# Tuning an antibody against a CGGC domain-containing protein

The target is a CGGC domain-containing protein from Methanococcales.

Target sequence: MTKVAILRCDSAAKTCPAVGCVTAALNKKDTFKDYDNVELVTIITCGGCPGRLGLNQIKQLIEKHGVEVVHFATCMSALKPKCIYAEELKEEVEKMGAKVVIGSHF

Starting antibody Fv, with each chain numbered sequentially: VH: EVQLVESGGGLVQPGGSLRLSCAASGYTLGSQLIHWVRQAPGKGLEWVGYNRPSSGETNYNEKFKGRFTISSDKSKNTAYLQMNSLRAEDTAVYYCSRFDLATGLDYWGQGTLVTVSS VL: DIQMTQSPSSLSASVGDRVTITCRASQAVDYSLAWYQQKPGKAPKLLIYSASNLGTGVPSRFSGSGSGTDFTLTISSLQPEDFATYYCQEDYSNSPTFGQGTKVEIK

Predicted complex (target, then binder):
């Protein structure tokens, strides 16, 4: 059982209810299709630019809730303007010991 | 310790060109953005643009688009600001600064002065 | 682009005074707003990030508040070392911009 979390853009969360992200994870679609077994632990936002609050939550998810993989939701790369902090956020999550997958649903 | 050192400033005539350097030490240029910010004598801070050394991604203040080019050379651990078609109003101290997720633009160089005058 | 407007452009104050500086964004930036202090001949120094969080080593007499478009930097009791120019800066957009600055001078 692979424990995953989804990180999404806080600005996008003002209008997007994340149904696409949740559906993809629960039905093992799109970026979730290659898991044998997957548990969606939670969906969080970055907490606002540049994403420091979201990183604090990701640290807790890794250390206390066993999250192994963090998916950066598609809204972080496909919306305009795209998130300019995503690469640094990815590096910080990887330093914490989790894998990062870019994308959630298509 | 992390240090940024700007160089390459000087006197140049209107219409001329100049390349500024931002040499990093204490860390390796990578995913963290390098911003260029200028300050005309007696004036405020003006954002010029940024570069992400790892990918080559750039963005510019529209005021300078087409005249200024920001780049980096990872083998020299140095960012660059190429300024063309210089005007008197480009006279300023030019800073480079590293963006850090935890602290924002917390590492700045000392600046290099560019004077555009006939 | 987002325009950042500071008020006032300059002020004179005495040691011990409470100083308030405002910053207005032309469109919402949520909490993505920083404040910088700059002394003559020096590079800027971060004071406040994410609208209200103190930077490392910044004295507690500095505080920030606001969200969206309207932000305030407050110095509760001005000290001699606080005479400087203060800038707000949004880091919400891909084209971050600074306010024009507020110069705090000794009265």
């Amino acid at each position: 059982m692979t424990k995953v979390a989804i990180l999404r853009c806080d600005s996008a969360a003002k209008t997007c209810p994340a149904v696409g992200c949740v559906t993809a994870a629960l039905n093992k679609k799109d970026t979730f299709k290659d898991y044998d077994n997957v548990e969606l632990v939670t969906i969080i936002t970055c907490g606002g630019c540049p994403g420091r609050l979201g990183l604090n939550q990701i640290k807790q998810l890794i250390e206390k809730h066993g999250v192994e993989v963090v998916h950066f939701a598609t809204c972080m790369s496909a919306l305009k303007p795209k998130c300019i902090y995503a690469e640094e956020l990815k590096e910080e999550v990887e330093k914490m010991g989790a894998k990062v997958v870019i994308g959630s649903h298509f | 310790e992390v240090q940024l050192v700007e160089s390459g400033g000087g006197l140049v005539q209107p219409g001329g060109s100049l390349r500024l350097s931002c040499a990093a030490s204490g860390y390796t240029l990578g995913s963290q953005l390098i911003h260029w910010v200028r300050q005309a004598p007696g004036k405020g801070l003006e954002w010029v643009g940024y570069n992400r050394p790892s990918s080559g991604e750039t963005n510019y203040n529209e005021k300078f688009k087409g005249r200024f080019t920001i780049s980096s050379d990872k083998s020299k651990n140095t960012a660059y600001l190429q300024m063309n078609s210089l005007r008197a109003e480009d006279t300023a101290v030019y800073y480079c600064s590293r963006f850090d997720l935890a602290t924002g633009l917390d590492y700045w160089g000392q600046g290099t002065l560019v004077t555009v005058s006939s | 682009d987002i325009q950042m407007t500071q008020s006032p452009s300059s002020l004179s104050a005495s040691v011990g005074d409470r100083v308030t500086i405002t910053c207005r964004a032309s469109q919402a930036v949520d909490y993505s707003l920083a404040w910088y202090q700059q002394k003559p001949g020096k590079a800027p120094k971060l004071l406040i990030y994410s609208a209200s969080n103190l930077g490392t080593g910044v004295p507690s007499r500095f505080s920030g508040s606001g969200s969206g478009t309207d932000f305030t930097l407050t110095i509760s009791s001005l000290q001699p070392e606080d005479f400087a120019t203060y800038y707000c800066q949004e880091d919400y957009s891909n084209s971050p911009t600074f306010g024009q600055g507020t110069k705090v001078e000794i009265k």

Every structure and binding outcome described here comes from computational prediction, not measurement.

## Round 1: heavy A102P, light G55S and D91L

What do a CDR-H3 proline, a CDR-L2 serine and a CDR-L3 leucine do together?

Result: Predicted binding is weaker, so the starting design remains the incumbent, the best so far. Originally, the backbones of heavy Ala102 and light Asp91 hydrogen-bond to target Arg52 and Tyr85 respectively, while light Gly55 makes no steady contact. Proline may restrict the loop, but the variant cannot be placed reliably.

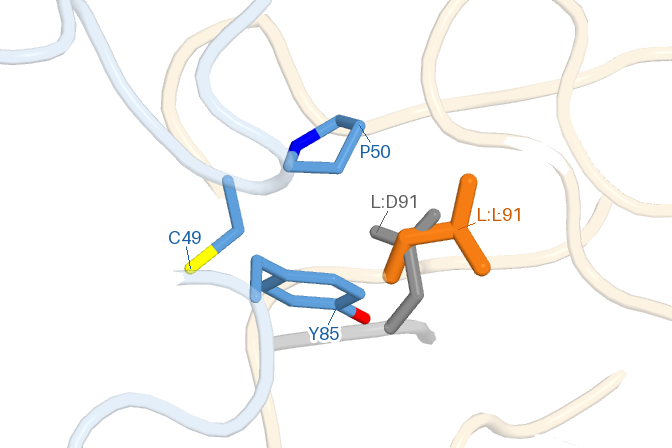
Light D91L near target Cys49, Pro50 and Tyr85, with the old side chain gray, the new one orange and target residues blue. Each close-up shows one of several predicted models, with close polar atoms joined by dashes; some don't hold up in repeat predictions, and the text doesn't count them.

## Round 2: light Y31D

How does aspartate compare with tyrosine in CDR-L1?

Result: The calculation disfavors it. Light Tyr31 has no consistent target contact and the variant's position is uncertain, so contacts offer no explanation.

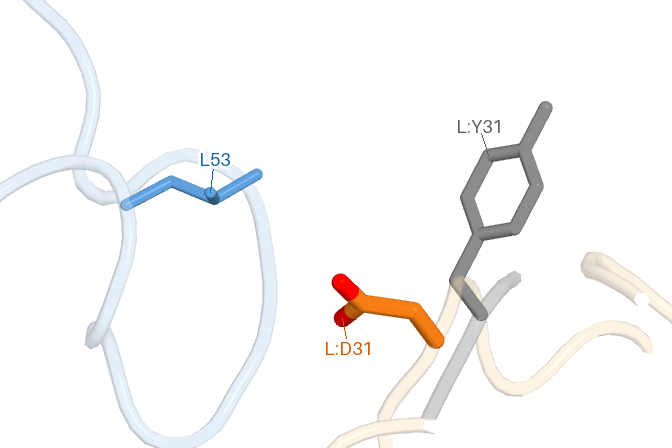
Light Y31D with target Leu53.

## Round 3: heavy E57W

What happens when CDR-H2 receives a tryptophan?

Result: Predicted binding is much weaker. Heavy Glu57 only grazes target Lys82 and Ile84, and the variant has no dependable binding geometry. Added bulk or lost negative charge near the lysine could be responsible.

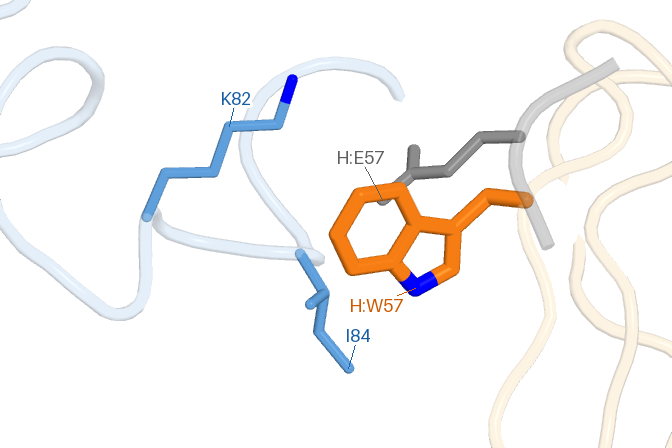
Heavy E57W beside target Lys82 and Ile84.

## Round 4: heavy F99Y and G104A, light Y92H

What comes of two small additions to CDR-H3 and a CDR-L3 histidine?

Result: The set is strongly disfavored by the calculation. In the incumbent, heavy Phe99 rests against target Pro50 and Tyr85, heavy Gly104 brushes target Arg52, and light Tyr92 hydrogen-bonds to target Ser11. Without a trustworthy model of the variant, the new contacts are unknown.

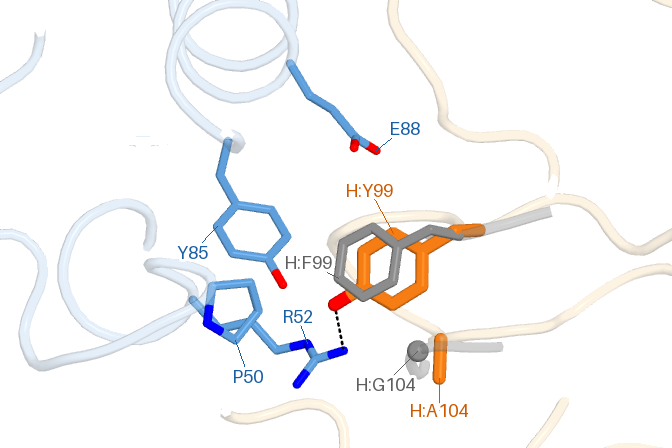
Heavy F99Y and G104A among target Pro50, Arg52, Tyr85 and Glu88.

## Round 5: heavy S31R and S54V

What if serines in CDR-H1 and CDR-H2 become arginine and valine?

Result: This is expected to hurt badly. Heavy Ser31 and Ser54 hydrogen-bond to target Glu91 and Glu87 respectively. Small hydroxyl groups suit these carboxylates, so removing both may be costly, though the variant's arrangement is unresolved.

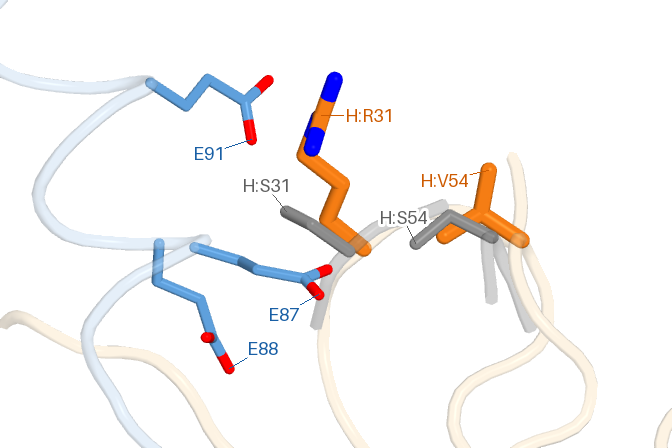
Heavy S31R and S54V near target Glu87, Glu88 and Glu91.

## Round 6: heavy G104L, light D91L

How do leucines fare in CDR-H3 and CDR-L3?

Result: Predicted binding is stronger, and this variant becomes the incumbent. Heavy Leu104 packs against target Pro50, where glycine only skimmed target Arg52. Light Leu91 keeps the backbone hydrogen bond to target Tyr85, although heavy Ser54 loses its bond to target Glu87. Nonpolar side chains plausibly suit this patch. Since light D91L also appears in round 1, its companions evidently matter.

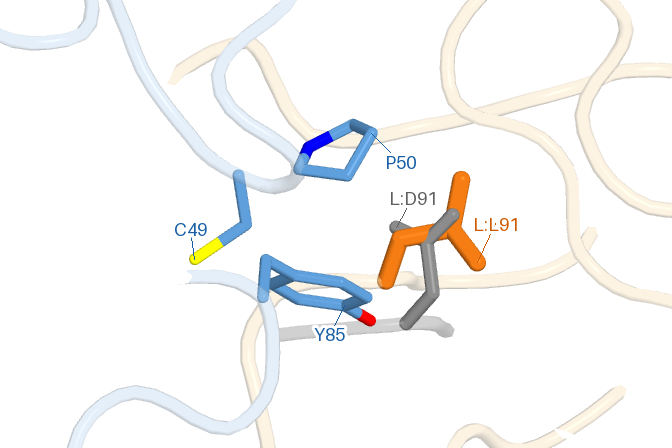
Light D91L beside target Cys49, Pro50 and Tyr85.

## Round 7: heavy R52K

Does it matter which positive residue sits here in CDR-H2?

Result: Predicted binding is essentially unchanged, and the incumbent stays. Lysine preserves the salt bridge to target Glu87 but loses arginine's packing there and its hydrogen bond to the target Ile84 backbone. Elsewhere, heavy Ser54 regains target Glu87 and heavy Ser31 meets target Glu88, while light Leu91 loses its bond to target Tyr85. The gains and losses seem to cancel.

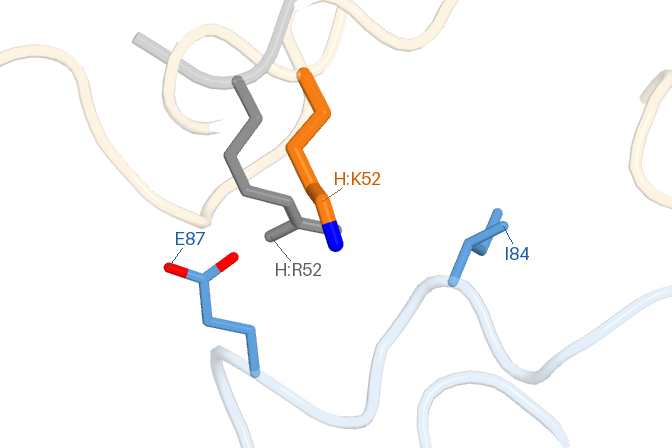
Heavy R52K with target Ile84 and Glu87.

## Round 8: heavy F99N and L104Y

What follows from making CDR-H3 more polar?

Result: The pair is predicted to weaken binding. Heavy Asn99 hydrogen-bonds to target Arg52 but gives up phenylalanine's packing against target Pro50, Tyr85 and Glu88. Heavy Tyr104 leaves target Pro50 for target Arg52 and Asn56. The new polar contacts apparently cannot repay the lost nonpolar packing.

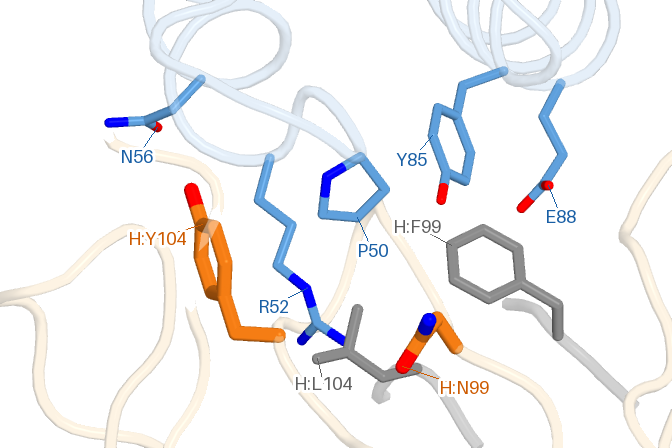
Heavy F99N and L104Y among target Pro50, Arg52, Asn56, Tyr85 and Glu88.

## Round 9: heavy D100V and L101N, light N53A

What about reshuffling polarity in CDR-H3 while trimming CDR-L2?

Result: The calculation disfavors the combination. Heavy Val100 removes a like charge near target Glu88, and light Ala53 loses a faint contact with target Leu53. Heavy Asn101 adds hydrogen bonds to target Arg52 and Glu88 but lacks leucine's contact with target Leu89. That hydrophobic loss may matter, though it is not isolated.

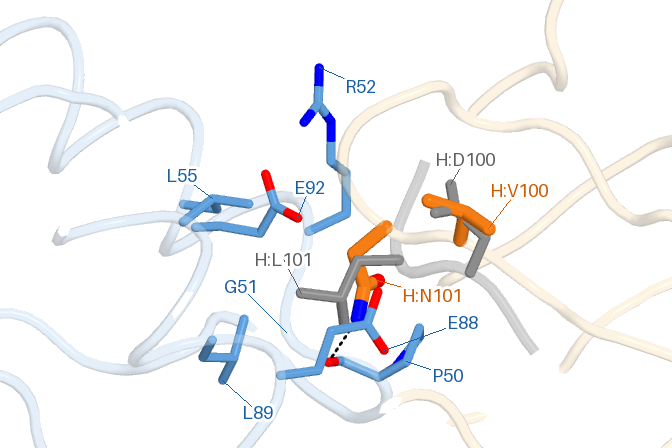
Heavy L101N and D100V near target Pro50, Arg52, Glu88 and Leu89.

## Round 10: heavy F99H, light Y92L

How does a CDR-H3 histidine pair with a CDR-L3 leucine?

Result: Together they are expected to help, and both carry forward. Heavy His99 keeps a ring against target Pro50 and hydrogen-bonds to target Arg52, a combination that may distinguish it from asparagine. Light Leu92, like the tyrosine, only brushes target Ser11 and Cys49. Elsewhere, heavy Gln32 gains a hydrogen bond to target Glu91, and heavy Leu33 settles against target Tyr85.

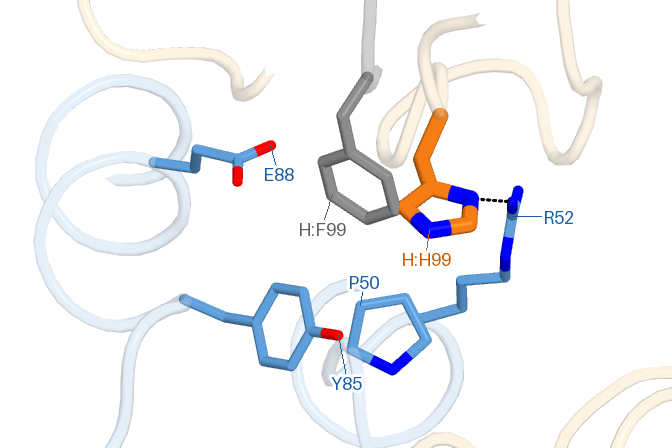
Heavy F99H with target Pro50, Arg52, Tyr85 and Glu88.

## Round 11: heavy L33E, light S32D

What does an acid in each chain's first CDR do?

Result: Predicted binding is far weaker, with no reliable placement. In the incumbent, heavy Leu33 lies against target Ile84 and Tyr85, while light Ser32 fits against target Gly48 and Cys49, hydrogen-bonding to the latter's backbone. Burying carboxylates at these uncharged sites is probably expensive.

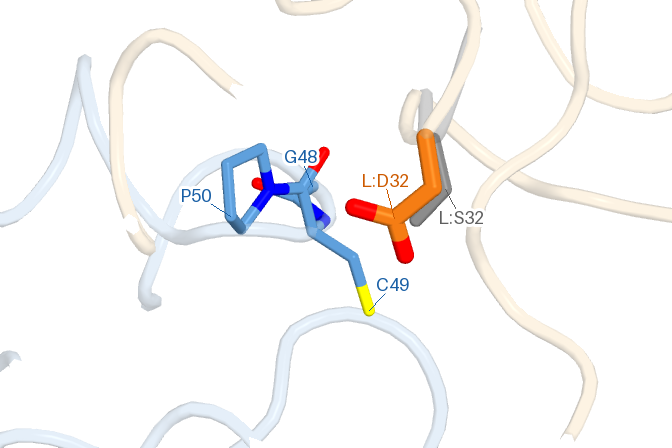
Light S32D, overlaid on the earlier design's pose, with target Gly48, Cys49 and Pro50.

## Round 12: light L91D

What if this CDR-L3 position returns to aspartate?

Result: The reversal is predicted to weaken binding sharply. Light Leu91 now packs against target Cys49, whereas the aspartate variant finds no convincing fit. This single change shows that leucine matters in the incumbent, probably because the site suits a nonpolar group.

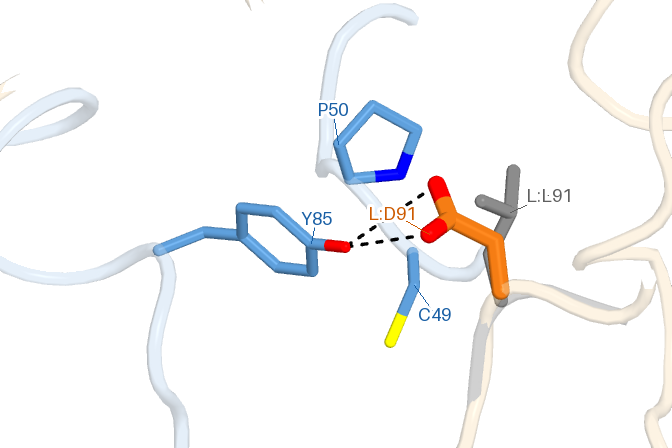
Light L91D near target Cys49, Pro50 and Tyr85.

## Round 13: light Y49F

Does a framework tyrosine's hydroxyl matter?

Result: Removing it is favored by the calculation, giving a new incumbent. Either ring lies against target Arg52 and Leu53. With phenylalanine, light Ser50 and Asn53 also meet target Leu53, although heavy Leu33 loses its packing against target Tyr85. The missing hydroxyl may let CDR-L2 sit closer.

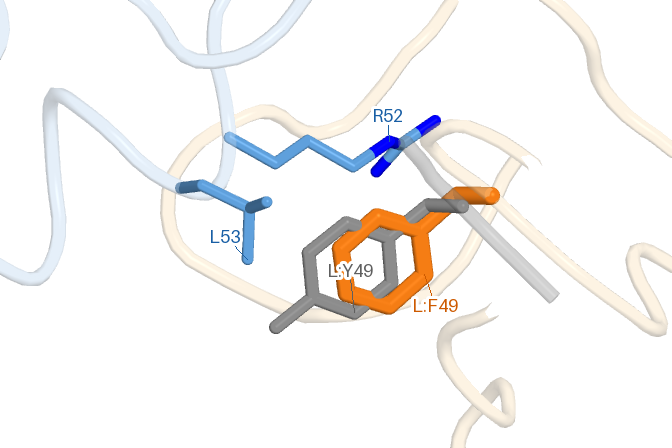
Light Y49F beside target Arg52 and Leu53.

## Round 14: heavy R52W and L101I, light Y31F

How do hydrophobic replacements in CDR-H2, CDR-H3 and CDR-L1 fare?

Result: They are expected to hurt greatly. Tryptophan cannot reproduce heavy Arg52's salt bridge to target Glu87, and isoleucine reshapes heavy Leu101, which sits against target Pro50, Arg52 and Leu89. Light Tyr31 has only glancing contacts. Either heavy change could be responsible, but the modelled complex is too uncertain to tell.

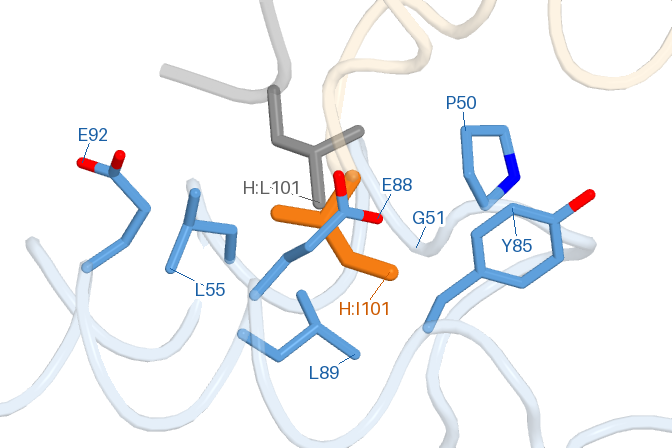
Heavy L101I, overlaid on the earlier design's pose, near target Pro50, Leu55, Tyr85 and Leu89.

## Round 15: heavy T103D

What is the effect of another acid in CDR-H3?

Result: It is predicted to strengthen binding and joins the incumbent. Neither threonine nor aspartate steadily touches the target here, so contacts leave the gain unexplained.

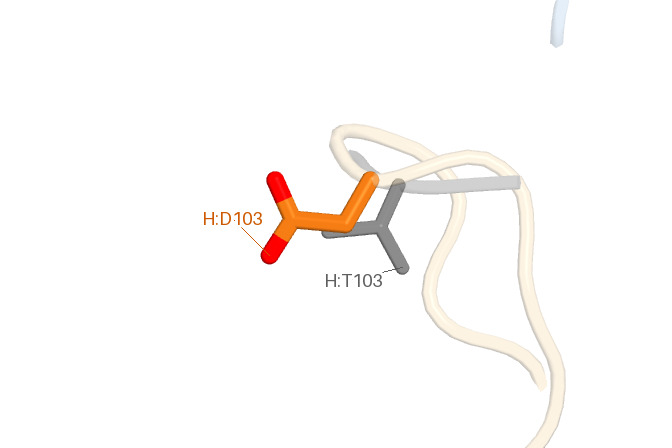
Heavy T103D, with no target residue close enough to draw.

## Round 16: light F49S

What happens when the framework ring shrinks to serine?

Result: Predicted binding is weaker, so phenylalanine stays. Light Ser49 hardly reaches target Arg52 and loses target Leu53, while light Ser50 loses a hydrogen bond to the target Gly47 backbone. Alongside round 13, this suggests that the ring is the useful part.

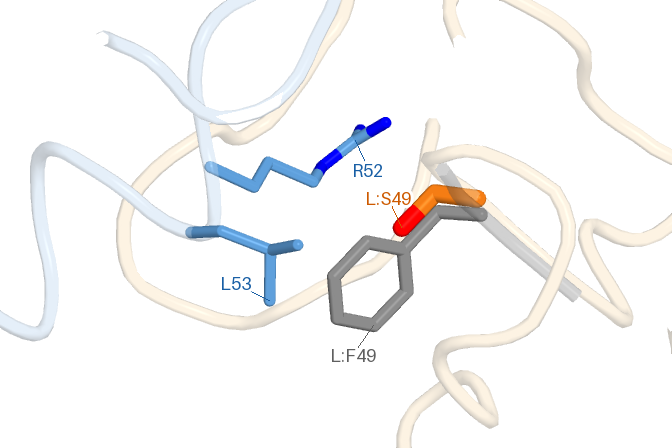
Light F49S with target Arg52 and Leu53.

## Round 17: heavy H99D, light N94W and P96F

How does a CDR-H3 aspartate combine with two CDR-L3 aromatics?

Result: The calculation heavily disfavors them and yields no credible arrangement. Aspartate removes the heavy His99 ring from target Pro50. Light Asn94 already rests against target Ile84 and light Pro96 grazes target Tyr85, so large rings may crowd that surface.

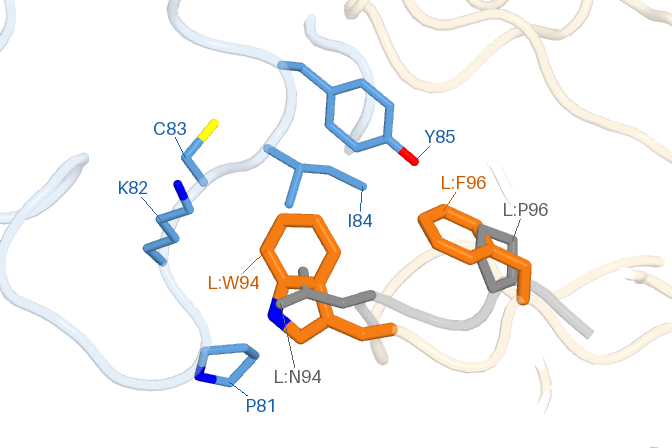
Light N94W and P96F, overlaid on the earlier design's pose, beside target Pro81 through Tyr85.

## Round 18: heavy G30S and A102L, light Y31D

What do a CDR-H1 serine, a CDR-H3 leucine and a CDR-L1 aspartate do together?

Result: Predicted binding is stronger, and all three are kept. The old residues made faint contacts at most. Now heavy Ser30 hydrogen-bonds to target Glu91, and heavy Leu102 covers the hydrophobic target Leu55 and Met96. Light Asp31 forms a salt bridge with target Lys14, though near the like charge of target Asp10. Light Y31D alone is disfavored in round 2, so it may depend on its new surroundings or be carried by its companions.

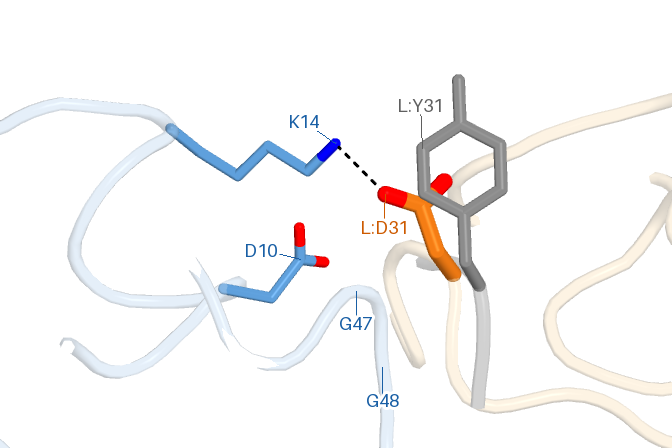
Light Y31D near target Asp10, Lys14, Gly47 and Gly48.

## The final design

The round 18 variant is the overall best, with far stronger predicted binding than the start and a confidently modelled interface. It carries heavy G30S, F99H, A102L, T103D and G104L, plus light Y31D, Y49F, D91L and Y92L.

Final sequence: VH: EVQLVESGGGLVQPGGSLRLSCAASGYTLSSQLIHWVRQAPGKGLEWVGYNRPSSGETNYNEKFKGRFTISSDKSKNTAYLQMNSLRAEDTAVYYCSRHDLLDLLDYWGQGTLVTVSS VL: DIQMTQSPSSLSASVGDRVTITCRASQAVDDSLAWYQQKPGKAPKLLIFSASNLGTGVPSRFSGSGSGTDFTLTISSLQPEDFATYYCQELLSNSPTFGQGTKVEIK

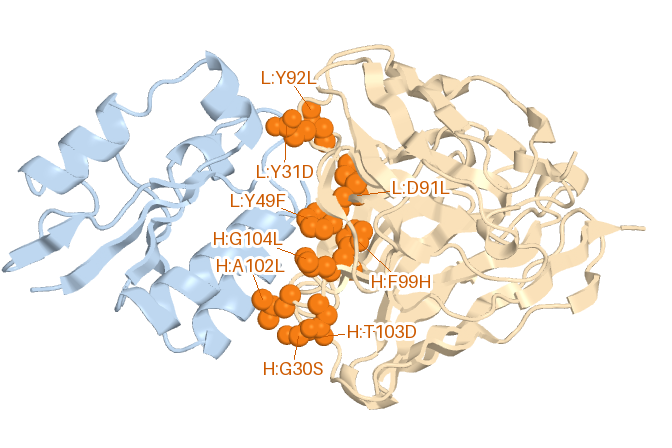
The whole final complex, with the target pale blue, the binder pale orange and side chains that differ from the start as orange spheres.

## What this target wants

The predictions favor a nonpolar center with polar partners around it. Single changes give the clearest support to leucine at light 91, against target Cys49, and phenylalanine at light 49, against target Arg52 and Leu53. Aspartate at heavy 103 is also favored, without an evident contact.

From grouped changes, the favored CDR-H3 has histidine at heavy 99, combining packing with a hydrogen bond, and leucines at heavy 101, 102 and 104. Together these cover target Pro50, Arg52, Leu55, Leu89 and Met96, while heavy Asp106 pairs with target Arg52.

Around that center, the model places neutral hydrogen bonders at heavy 30 to 32 against the target's acidic helix, and a small serine at light 32 against the target Cys49 backbone. Heavy Leu33 and Tyr50 cover target Ile84. Either arginine or lysine suits heavy 52, near target Glu87.

The predictions argue against aspartate at light 91, serine at light 49 and tryptophan at heavy 57. More tentatively, they discourage acids at heavy 33 and light 32, bulky rings at light 94 and 96, and trading CDR-H3's hydrophobic packing for extra hydrogen bonds.